Scientist: An arginine on a helix stands out at this site, among largely hydrophobic neighbors. It belongs to a DJ-1/PfpI family protein from Campylobacterales, possibly just one domain of it.

The target sequence is MARVCVPLAKGFEEIEAVSLIDVMRRGGIDVVVAGVNEELVTGANGITLKADTDIKYVIADDLDMIVLPGGWDGTYALAENPTVQQLLKEMQAKEKIVGAICAAP

The starting nanobody is EVQLVESGGGLVQPGGSLRLSCTASGMTAIIHVMGWYRQAPGNQRELAATILFKHITNYADSVKGRFTISRDKNTVYLQMNSLKPEDTAVYYCHLDILGADFGVSEYWGQGTQVTVSS

Folding the sequences together gives this model.
């Protein structure tokens, strides 16, 4: 059962996404990388990652947390997707952790 | 700079309990995953339990239901109940950090001996 979802859409920030996934997986945290309507997701700097699943198959009841890579701009881009919006609303309604990486670069 | 201070090990009879603690200092991080790994003589170091924030935990199958990891700020605790001889090992506090520069670093404590013996 996946505990944490990291959604990826075209144009995602590679360093932020990969580092976030890596640090959690090193600790044995079950992280699912979910593509937004794409299995192969190409980031802002041309690196393509293969997602574990599509966001439409991610179920809020299975998660403890959803965390969006990128700053506020990246979070906004993902949050405008209707499928992501619905998942975020369900996570909030179930009082689960909803986060975004707001790094101080 | 980053320091991990461990305590709580010792000798206990089978069925007994111990509580380990580890305090991290000197760090600044976006995300930190703290926990405990253990190493029995002749074996590789293995994950026992980890925690992200207060509630996102992971346990090795061999300790599920017997060990409970918890966290208060920068201190992590491992409550070990129903201890068995196979739990005998050196337990190492472990910290993975995602820094503000998105650098990933890891740190280890010096280890504390847990011995479960009749």
């Amino acid at each position: 059962m996946a505990r944490v979802c990291v959604p990826l859409a075209k144009g995602f920030e590679e360093i932020e996404a990969v580092s976030l996934i890596d640090v959690m997986r090193r600790g044995g945290i079950d992280v699912v990388v979910a593509g937004v309507n794409e299995e192969l997701v190409t980031g802002a700097n041309g690196i393509t990652l293969k997602a574990d699943t599509d966001i439409k198959y991610v179920i809020a009841d299975d998660l403890d947390m959803i965390v969006l890579p990128g700053g506020w701009d990246g979070t906004y881009a993902l949050a405008e997707n209707p499928t992501v919006q619905q998942l975020l609303k369900e996570m909030q309604a179930k009082e689960k952790i909803v986060g975004a990486i707001c790094a101080a670069p | 700079e980053v320091q991990l201070v461990e305590s709580g090990g010792g000798l206990v009879q089978p069925g007994g309990s111990l509580r380990l603690s580890c305090t991290a200092s000197g760090m600044t991080a976006i995300i930190h995953v703290m926990g405990w790994y253990r190493q029995a003589p002749g074996n590789q170091r293995e994950l026992a339990a980890t925690i992200l924030f207060k509630h996102i935990t992971n346990y090795a199958d061999s300790v599920k239901g017997r060990f409970t990891i918890s966290r208060d700020k920068n201190t992590v605790y491992l409550q070990m109940n129903s201890l068995k001889p196979e739990d005998t090992a050196v337990y190492y506090c472990h910290l993975d950090i995602l820094g503000a520069d998105f650098g990933v670093s890891e740190y280890w404590g010096q280890g504390t001996q847990v011995t479960v013996s009749s």

Colleague: All structures and binding effects here are computed, not measured. Numbering is sequential along each chain, not by antibody convention. Substitutions are always in the binder, and their contact partners are in the target. Each candidate is compared with the incumbent, the best design so far.

Scientist: Should p.Thr50Ala with p.Phe53Tyr and p.Phe102Ser be avoided?

Colleague: Yes, predicted binding drops sharply, and no reliable pose emerges. In CDR2, Thr50 hydrogen-bonds to the Gly27 backbone and Phe53 rests on Met65. In CDR3, Phe102 covers Ile15, Glu16, Ser19, Ile101 and Ala103. Alanine lacks the hydroxyl and serine the broad ring, so either could be costly.

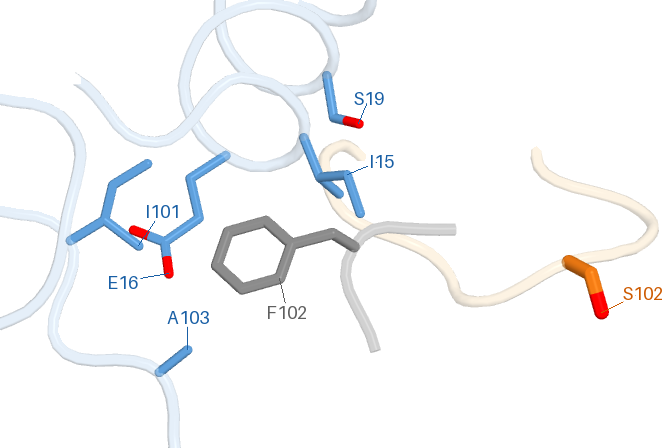
An overlay of p.Phe102Ser near target Ile15, Ser19 and Ile101, with the old side chain gray, the new one orange and the target blue. These views use one predicted model apiece and draw its polar contacts as dashes; the discussion ignores those that don't recur across predictions.

Scientist: Assume p.Thr50Leu, p.Leu52Arg and p.Asn58Asp are introduced. Is binding predicted to drop?

Colleague: Yes, steeply, with no dependable placement. Thr50 and Asn58 hydrogen-bond to the backbone at Gly27 and Gly28, while Leu52 lies against Met24. These CDR2 changes may disturb both bonds and put charge on a greasy surface.

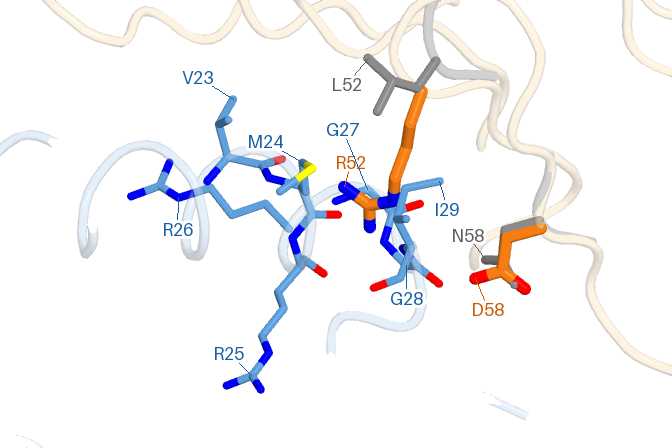
An overlay of p.Leu52Arg and p.Asn58Asp near target Met24, Gly27 and Gly28.

Scientist: Is the variant with p.Ile31Phe, p.Val33Leu and p.Ile56Ser worth pursuing?

Colleague: No, it's predicted to bind far worse, and its pose is uncertain. Ile56 in CDR2 sits against Val4, Ile29, Asp64 and Met65, a mostly nonpolar patch that serine probably fills poorly. CDR1 residues 31 and 33 only graze the helix around Val23, though enlarging them might crowd it.

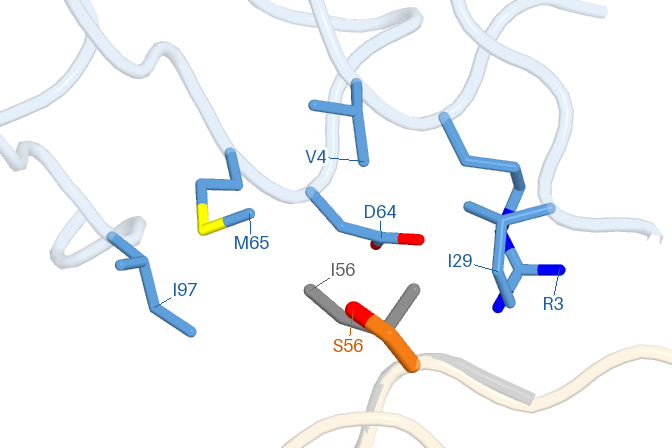
An overlay of p.Ile56Ser near target Val4, Ile29, Asp64 and Met65.

Scientist: Should we avoid p.Ile31Val with p.Ile56Trp and p.Phe102Leu?

Colleague: Yes, modelled binding falls heavily, leaving no trustworthy pose. Position 31 has little contact to lose, but tryptophan may overfill the patch by Val4, and leucine lacks the flat face Phe102 offers Ile15.

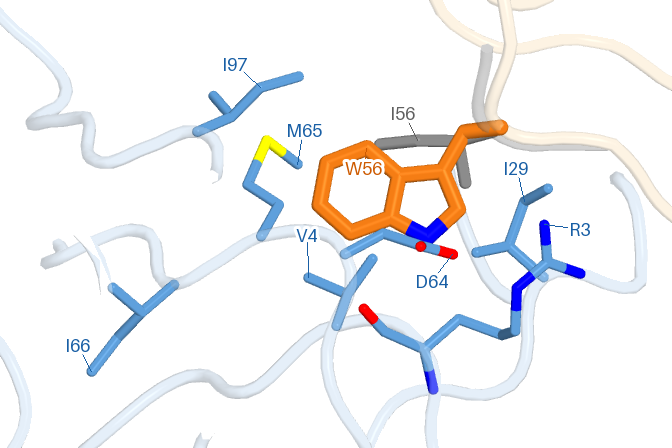
An overlay of p.Ile56Trp near target Val4, Ile29 and Met65.

Scientist: Suppose we make p.Ile56Val, p.Thr57Val and p.Phe102Leu. Is binding expected to drop?

Colleague: Yes, greatly, and the placement is again unclear. Thr57 in CDR2 has no lasting partner, and valine only trims position 56. Losing the Phe102 ring is a plausible cause, though it isn't tested alone.

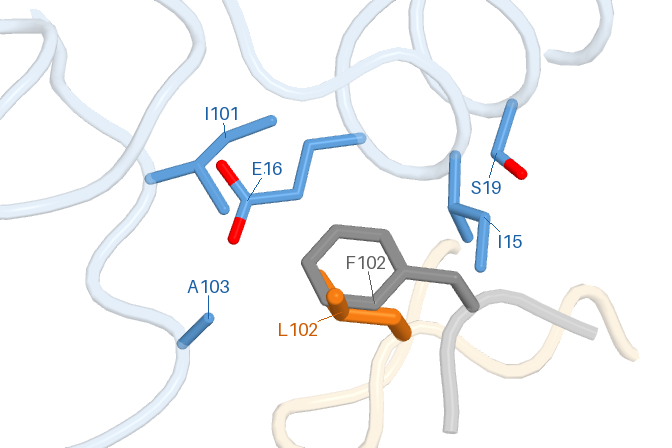
A close-up of p.Phe102Leu near target Ile15, Glu16 and Ser19.

Scientist: Is p.Ile30Trp with p.Leu98Tyr and p.Phe102Lys worth pursuing?

Colleague: No, computed binding is much weaker, without a settled pose. Ile30 in CDR1 just brushes Ile101, but Leu98 in CDR3 fits against Ser19, Leu20 and Val23. Tyrosine may crowd that helix, while lysine brings charge to Phe102's largely nonpolar spot.

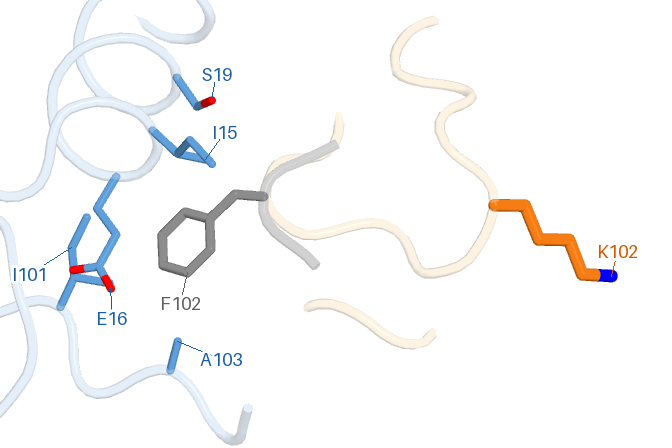
An overlay of p.Phe102Lys near target Ile15, Ile101 and Ala103.

Scientist: Should p.Ile56Val with p.Asp96Val and p.Val104Ile be avoided?

Colleague: No, predicted binding rises, and this becomes the incumbent. In CDR3, Asp96 lies against Arg26 alone, whereas valine also reaches Val23 and Gly27. Ile104 keeps Ser19 and Val23 and trades Arg26 for Asp22. Val56 keeps Ile29 and Asp64 but lets go of Val4 and Met65. Better nonpolar coverage of the helix may explain the gain.

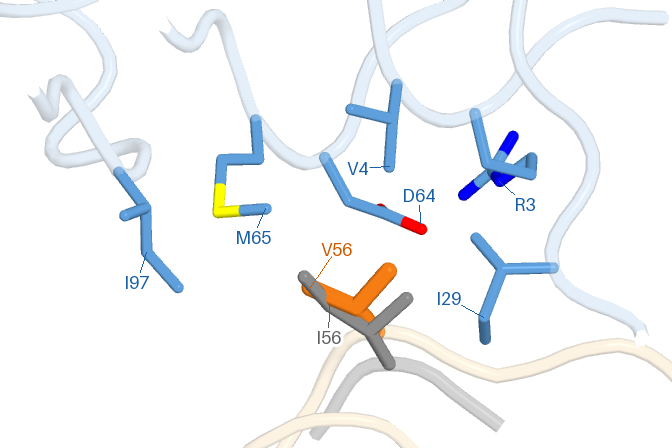
A close-up of p.Ile56Val near target Val4, Ile29, Asp64 and Met65.

Scientist: Assume p.Val33Leu, p.Val56Pro and p.Phe102Glu go in. Is binding predicted to drop?

Colleague: Yes, sharply, and no credible pose remains. Val33 now nestles against Gly27 and Ile29, perhaps leaving little room for leucine. Proline could distort CDR2, and glutamate replaces a ring with negative charge beside the target's Glu16.

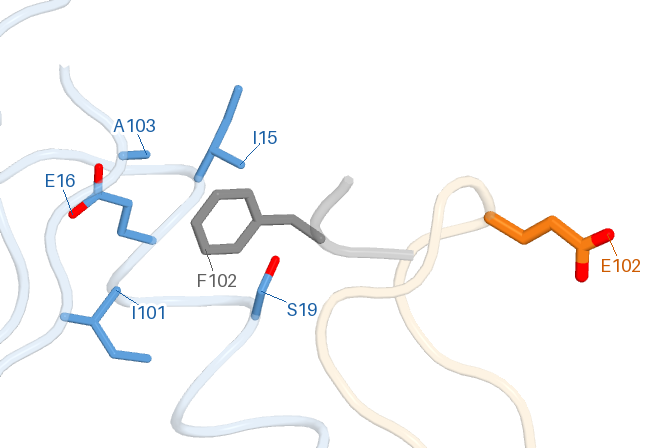
An overlay of p.Phe102Glu near target Ile15, Glu16 and Ser19.

Scientist: Is the variant with p.Ile31Met, p.His32Tyr and p.Ile97Ser worth pursuing?

Colleague: Yes, it's predicted to bind better, so all three carry forward. Flexible Met31 settles against Leu20, which isoleucine only skims. Position 32 in CDR1 stays clear of the target, and 97 in CDR3 still grazes Val23. Methionine is the visible difference, but the credit can't be divided.

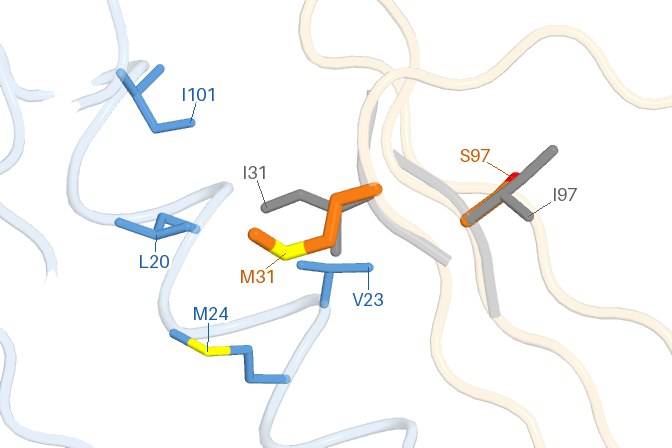
A close-up of p.Ile31Met and p.Ile97Ser near target Leu20, Val23 and Met24.

Scientist: Should we avoid p.Ile51Pro with p.Ser97Ala and p.Leu98Ile?

Colleague: Yes, expected binding plunges, and the pose is unresolved. Ile51 in CDR2 hardly meets Ile29, but proline could bend the backbone next to Thr50. Ser97 makes little contact, while isoleucine's earlier branch may spoil Leu98's fit on Ser19 and Val23.

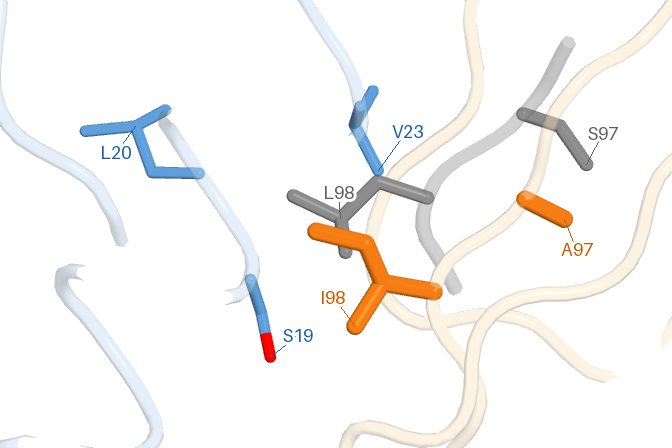
A close-up of p.Leu98Ile and p.Ser97Ala near target Ser19, Leu20 and Val23.

Scientist: Suppose we introduce p.His55Gly, p.Ala100Arg and p.Gly103Ser. Is binding predicted to drop?

Colleague: No, it's predicted to stay about level, so the incumbent stands. Position 55 in CDR2 only brushes Asp64 either way, and CDR3 positions 100 and 103 have no steady partners. Val56 loses contacts and binder Glu106 loses a salt bridge to Arg26, with little net effect.

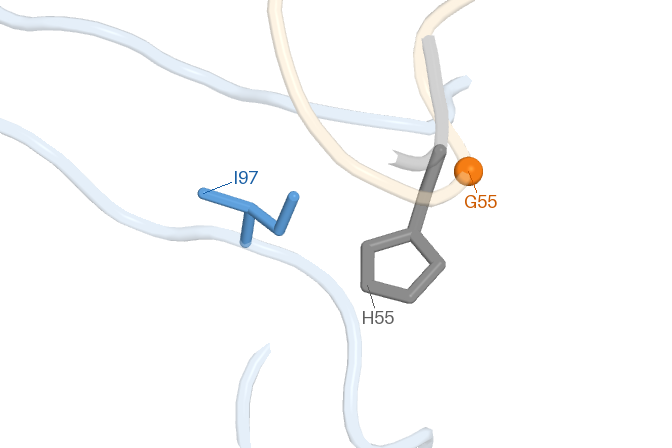
A close-up of p.His55Gly with target Ile97.

Scientist: Is p.Thr50Tyr with p.Val56Leu and p.Glu106Arg worth pursuing?

Colleague: No, modelled binding is far poorer, with no firm placement. Thr50 lies close against Gly27 and Gly28, where a ring may not fit. Leucine reshapes the contact with Ile29 and Met65, and arginine at 106 in CDR3 could repel its former partner, Arg26.

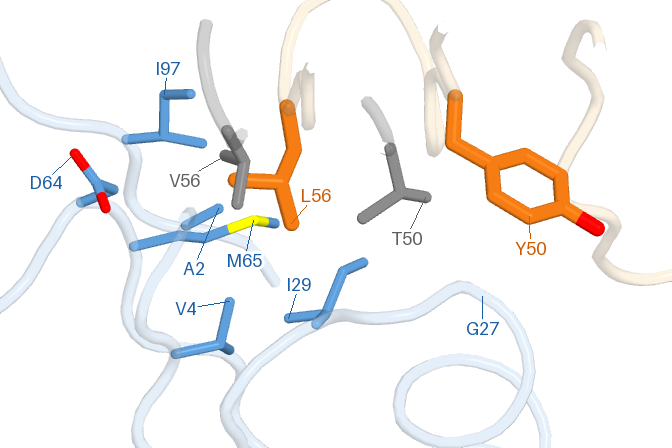
A close-up of p.Val56Leu and p.Thr50Tyr near target Gly27, Ile29 and Met65.

Scientist: Should p.Leu52Glu with p.Val56Ile and p.Val96Tyr be avoided?

Colleague: Yes, predicted binding falls a long way, and the pose is doubtful. Ile56 is tolerated in the starting design. Likelier problems are glutamate's charge against Met24 and Ile29, or tyrosine's bulk against Val23 and Arg26.

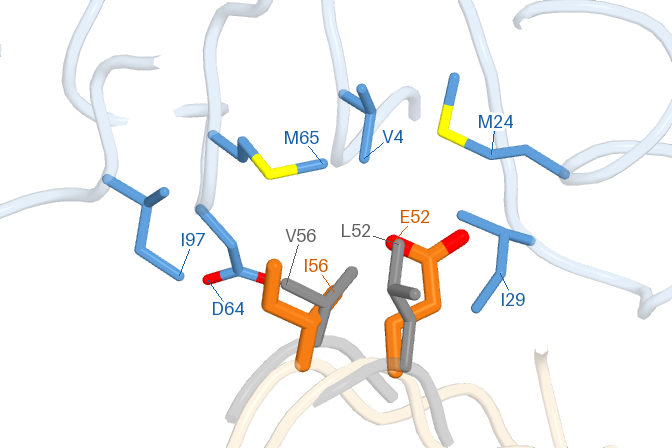
An overlay of p.Leu52Glu and p.Val56Ile near target Met24, Ile29 and Met65.

Scientist: Assume p.Phe53Asn, p.Lys54Ala and p.His55Gly are made in CDR2. Is binding predicted to drop?

Colleague: No, it's predicted to rise, giving a new incumbent. Asn53 gives up Met65 and Gly55 leaves Asp64, but Ala54 meets Met65 and the target's Ile97, where lysine has no stable contact. Met31 adds Val23 and Met24, and Val56 gains Val4. Smaller side chains may let the loop seat closer.

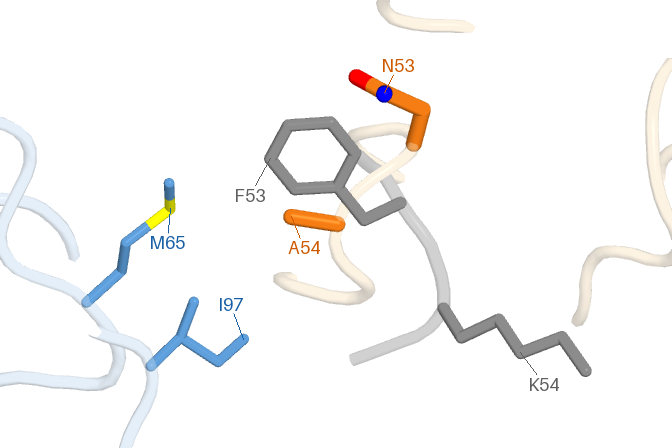
An overlay of p.Lys54Ala and p.Phe53Asn near target Met65 and Ile97.

Scientist: Is the variant with p.Met31Leu, p.Val56Ile and p.Val96Asp worth pursuing?

Colleague: No, it's predicted to bind worse. Leu31 keeps Val23 but loses Leu20 and Met24, and Ile56 loses Val4. Asp96 forms a salt bridge with Arg26 while giving up Val23. The charge pair apparently doesn't repay the lost hydrophobic contact.

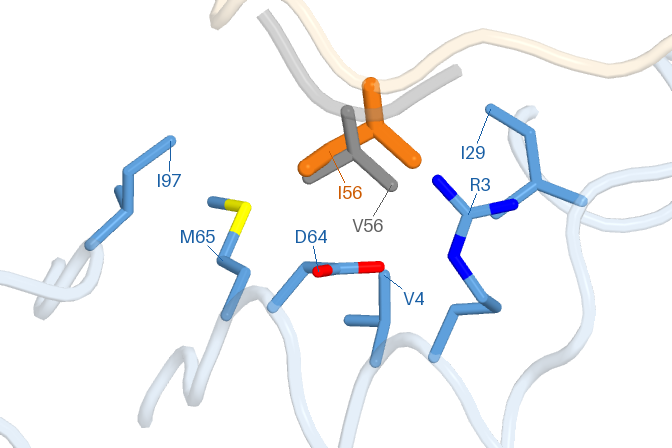
A close-up of p.Val56Ile near target Val4, Asp64 and Met65.

Scientist: Should we avoid p.Ile30Leu with p.Thr50Lys and p.Glu106Ile?

Colleague: Yes, computed binding drops severely, without a convincing pose. Ile30 and Glu106 only skim Ile101 and Arg26 in this incumbent. That casts suspicion on lysine, which is long and charged where threonine fits compactly and bonds to Gly27.

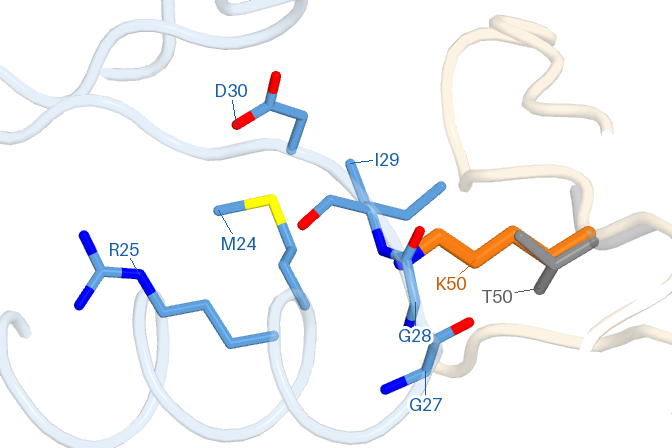
An overlay of p.Thr50Lys near target Gly27, Gly28 and Ile29.

Scientist: Suppose p.Val96Asn, p.Ala100Arg and p.Glu106Asn go in. Is binding expected to drop?

Colleague: Yes, by a lot. Asn96 keeps Val23 and Arg26 and adds a hydrogen bond to the Val23 backbone. Arg100 grazes Ala103, Asn106 loses touch with Arg26, and Val33 and Leu52 slip off Ile29. Burying a polar group at 96 may be costly, but the contacts don't explain so large a fall.

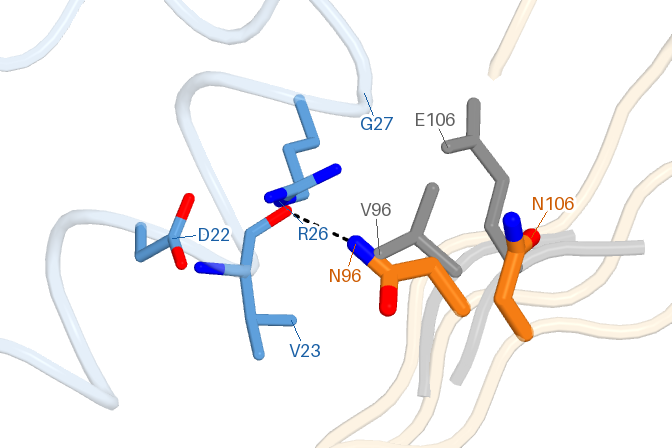
A close-up of p.Val96Asn and p.Glu106Asn near target Val23, Arg26 and Gly27.

Scientist: Is p.Val33Leu with p.Ala54Gly and p.Ser97Tyr worth pursuing?

Colleague: No, predicted binding is much worse, and the placement is unreliable. Glycine removes the methyl that meets Met65 and the target's Ile97. Leucine may crowd Gly27 and Ile29, and tyrosine adds bulk near Val23.

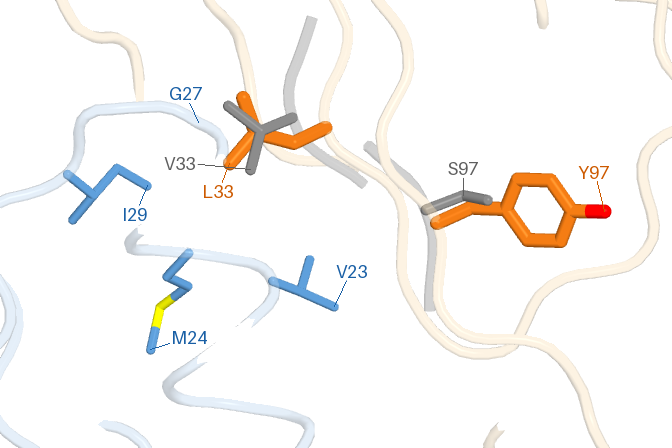
An overlay of p.Val33Leu and p.Ser97Tyr near target Val23, Gly27 and Ile29.

Scientist: Should p.Ile30Pro with p.Leu98Asn and p.Phe102Leu be avoided?

Colleague: Yes, modelled binding drops sharply. Pro30 loses a faint touch on Ile101, and Asn98 keeps Val23 but not Ser19. Leu102 holds none of phenylalanine's contacts, including its backbone hydrogen bond to Ser19. That suggests the ring helps anchor CDR3.

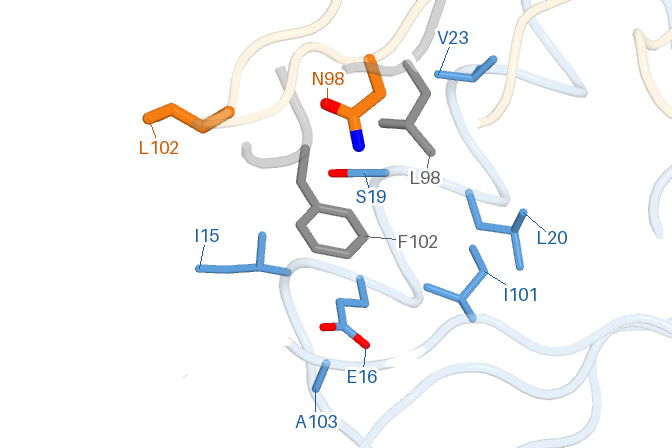
A close-up of p.Phe102Leu and p.Leu98Asn near target Ile15, Ser19 and Val23.

Scientist: Which design comes out best overall?

Colleague: The incumbent with p.Ile31Met, p.His32Tyr, p.Phe53Asn, p.Lys54Ala, p.His55Gly, p.Ile56Val, p.Asp96Val, p.Ile97Ser and p.Val104Ile. It's predicted to bind far better than the start, with a confidently modelled interface.

Its sequence is EVQLVESGGGLVQPGGSLRLSCTASGMTAIMYVMGWYRQAPGNQRELAATILNAGVTNYADSVKGRFTISRDKNTVYLQMNSLKPEDTAVYYCHLVSLGADFGISEYWGQGTQVTVSS

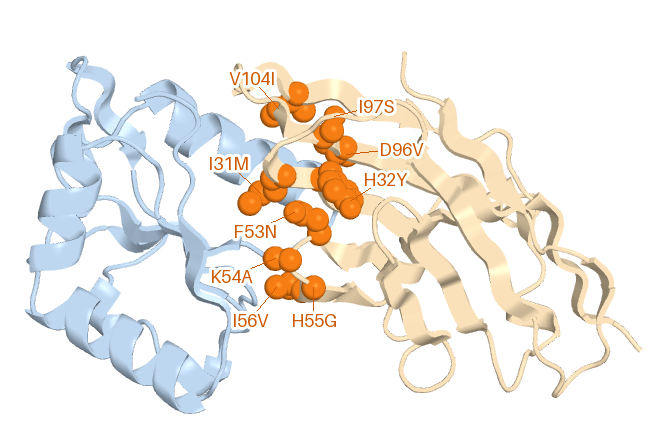
The final complex, with the target pale blue, the binder pale orange and side chains that differ from the start as orange spheres.

Scientist: So what does this target want from a binder?

Colleague: The predictions favor closely fitted, mostly nonpolar side chains. Along the helical face from Ile15 to Arg26, that means the binder's aromatic Phe102, flexible Met31 and aliphatic Val96, Leu98 and Ile104. Around the target's Gly27, Gly28 and Ile29, they favor compact Val33, hydrophobic Leu52, and Thr50 and Asn58 for backbone hydrogen bonds. By Met65 and the neighboring strands, small Ala54 and Val56 suit.

Substitutions come in groups, so each preference is an inference. Still, the predictions argue against replacing Phe102 or Thr50, enlarging Val33, charging position 52, or trading hydrophobic contact on the helix for a salt bridge to Arg26.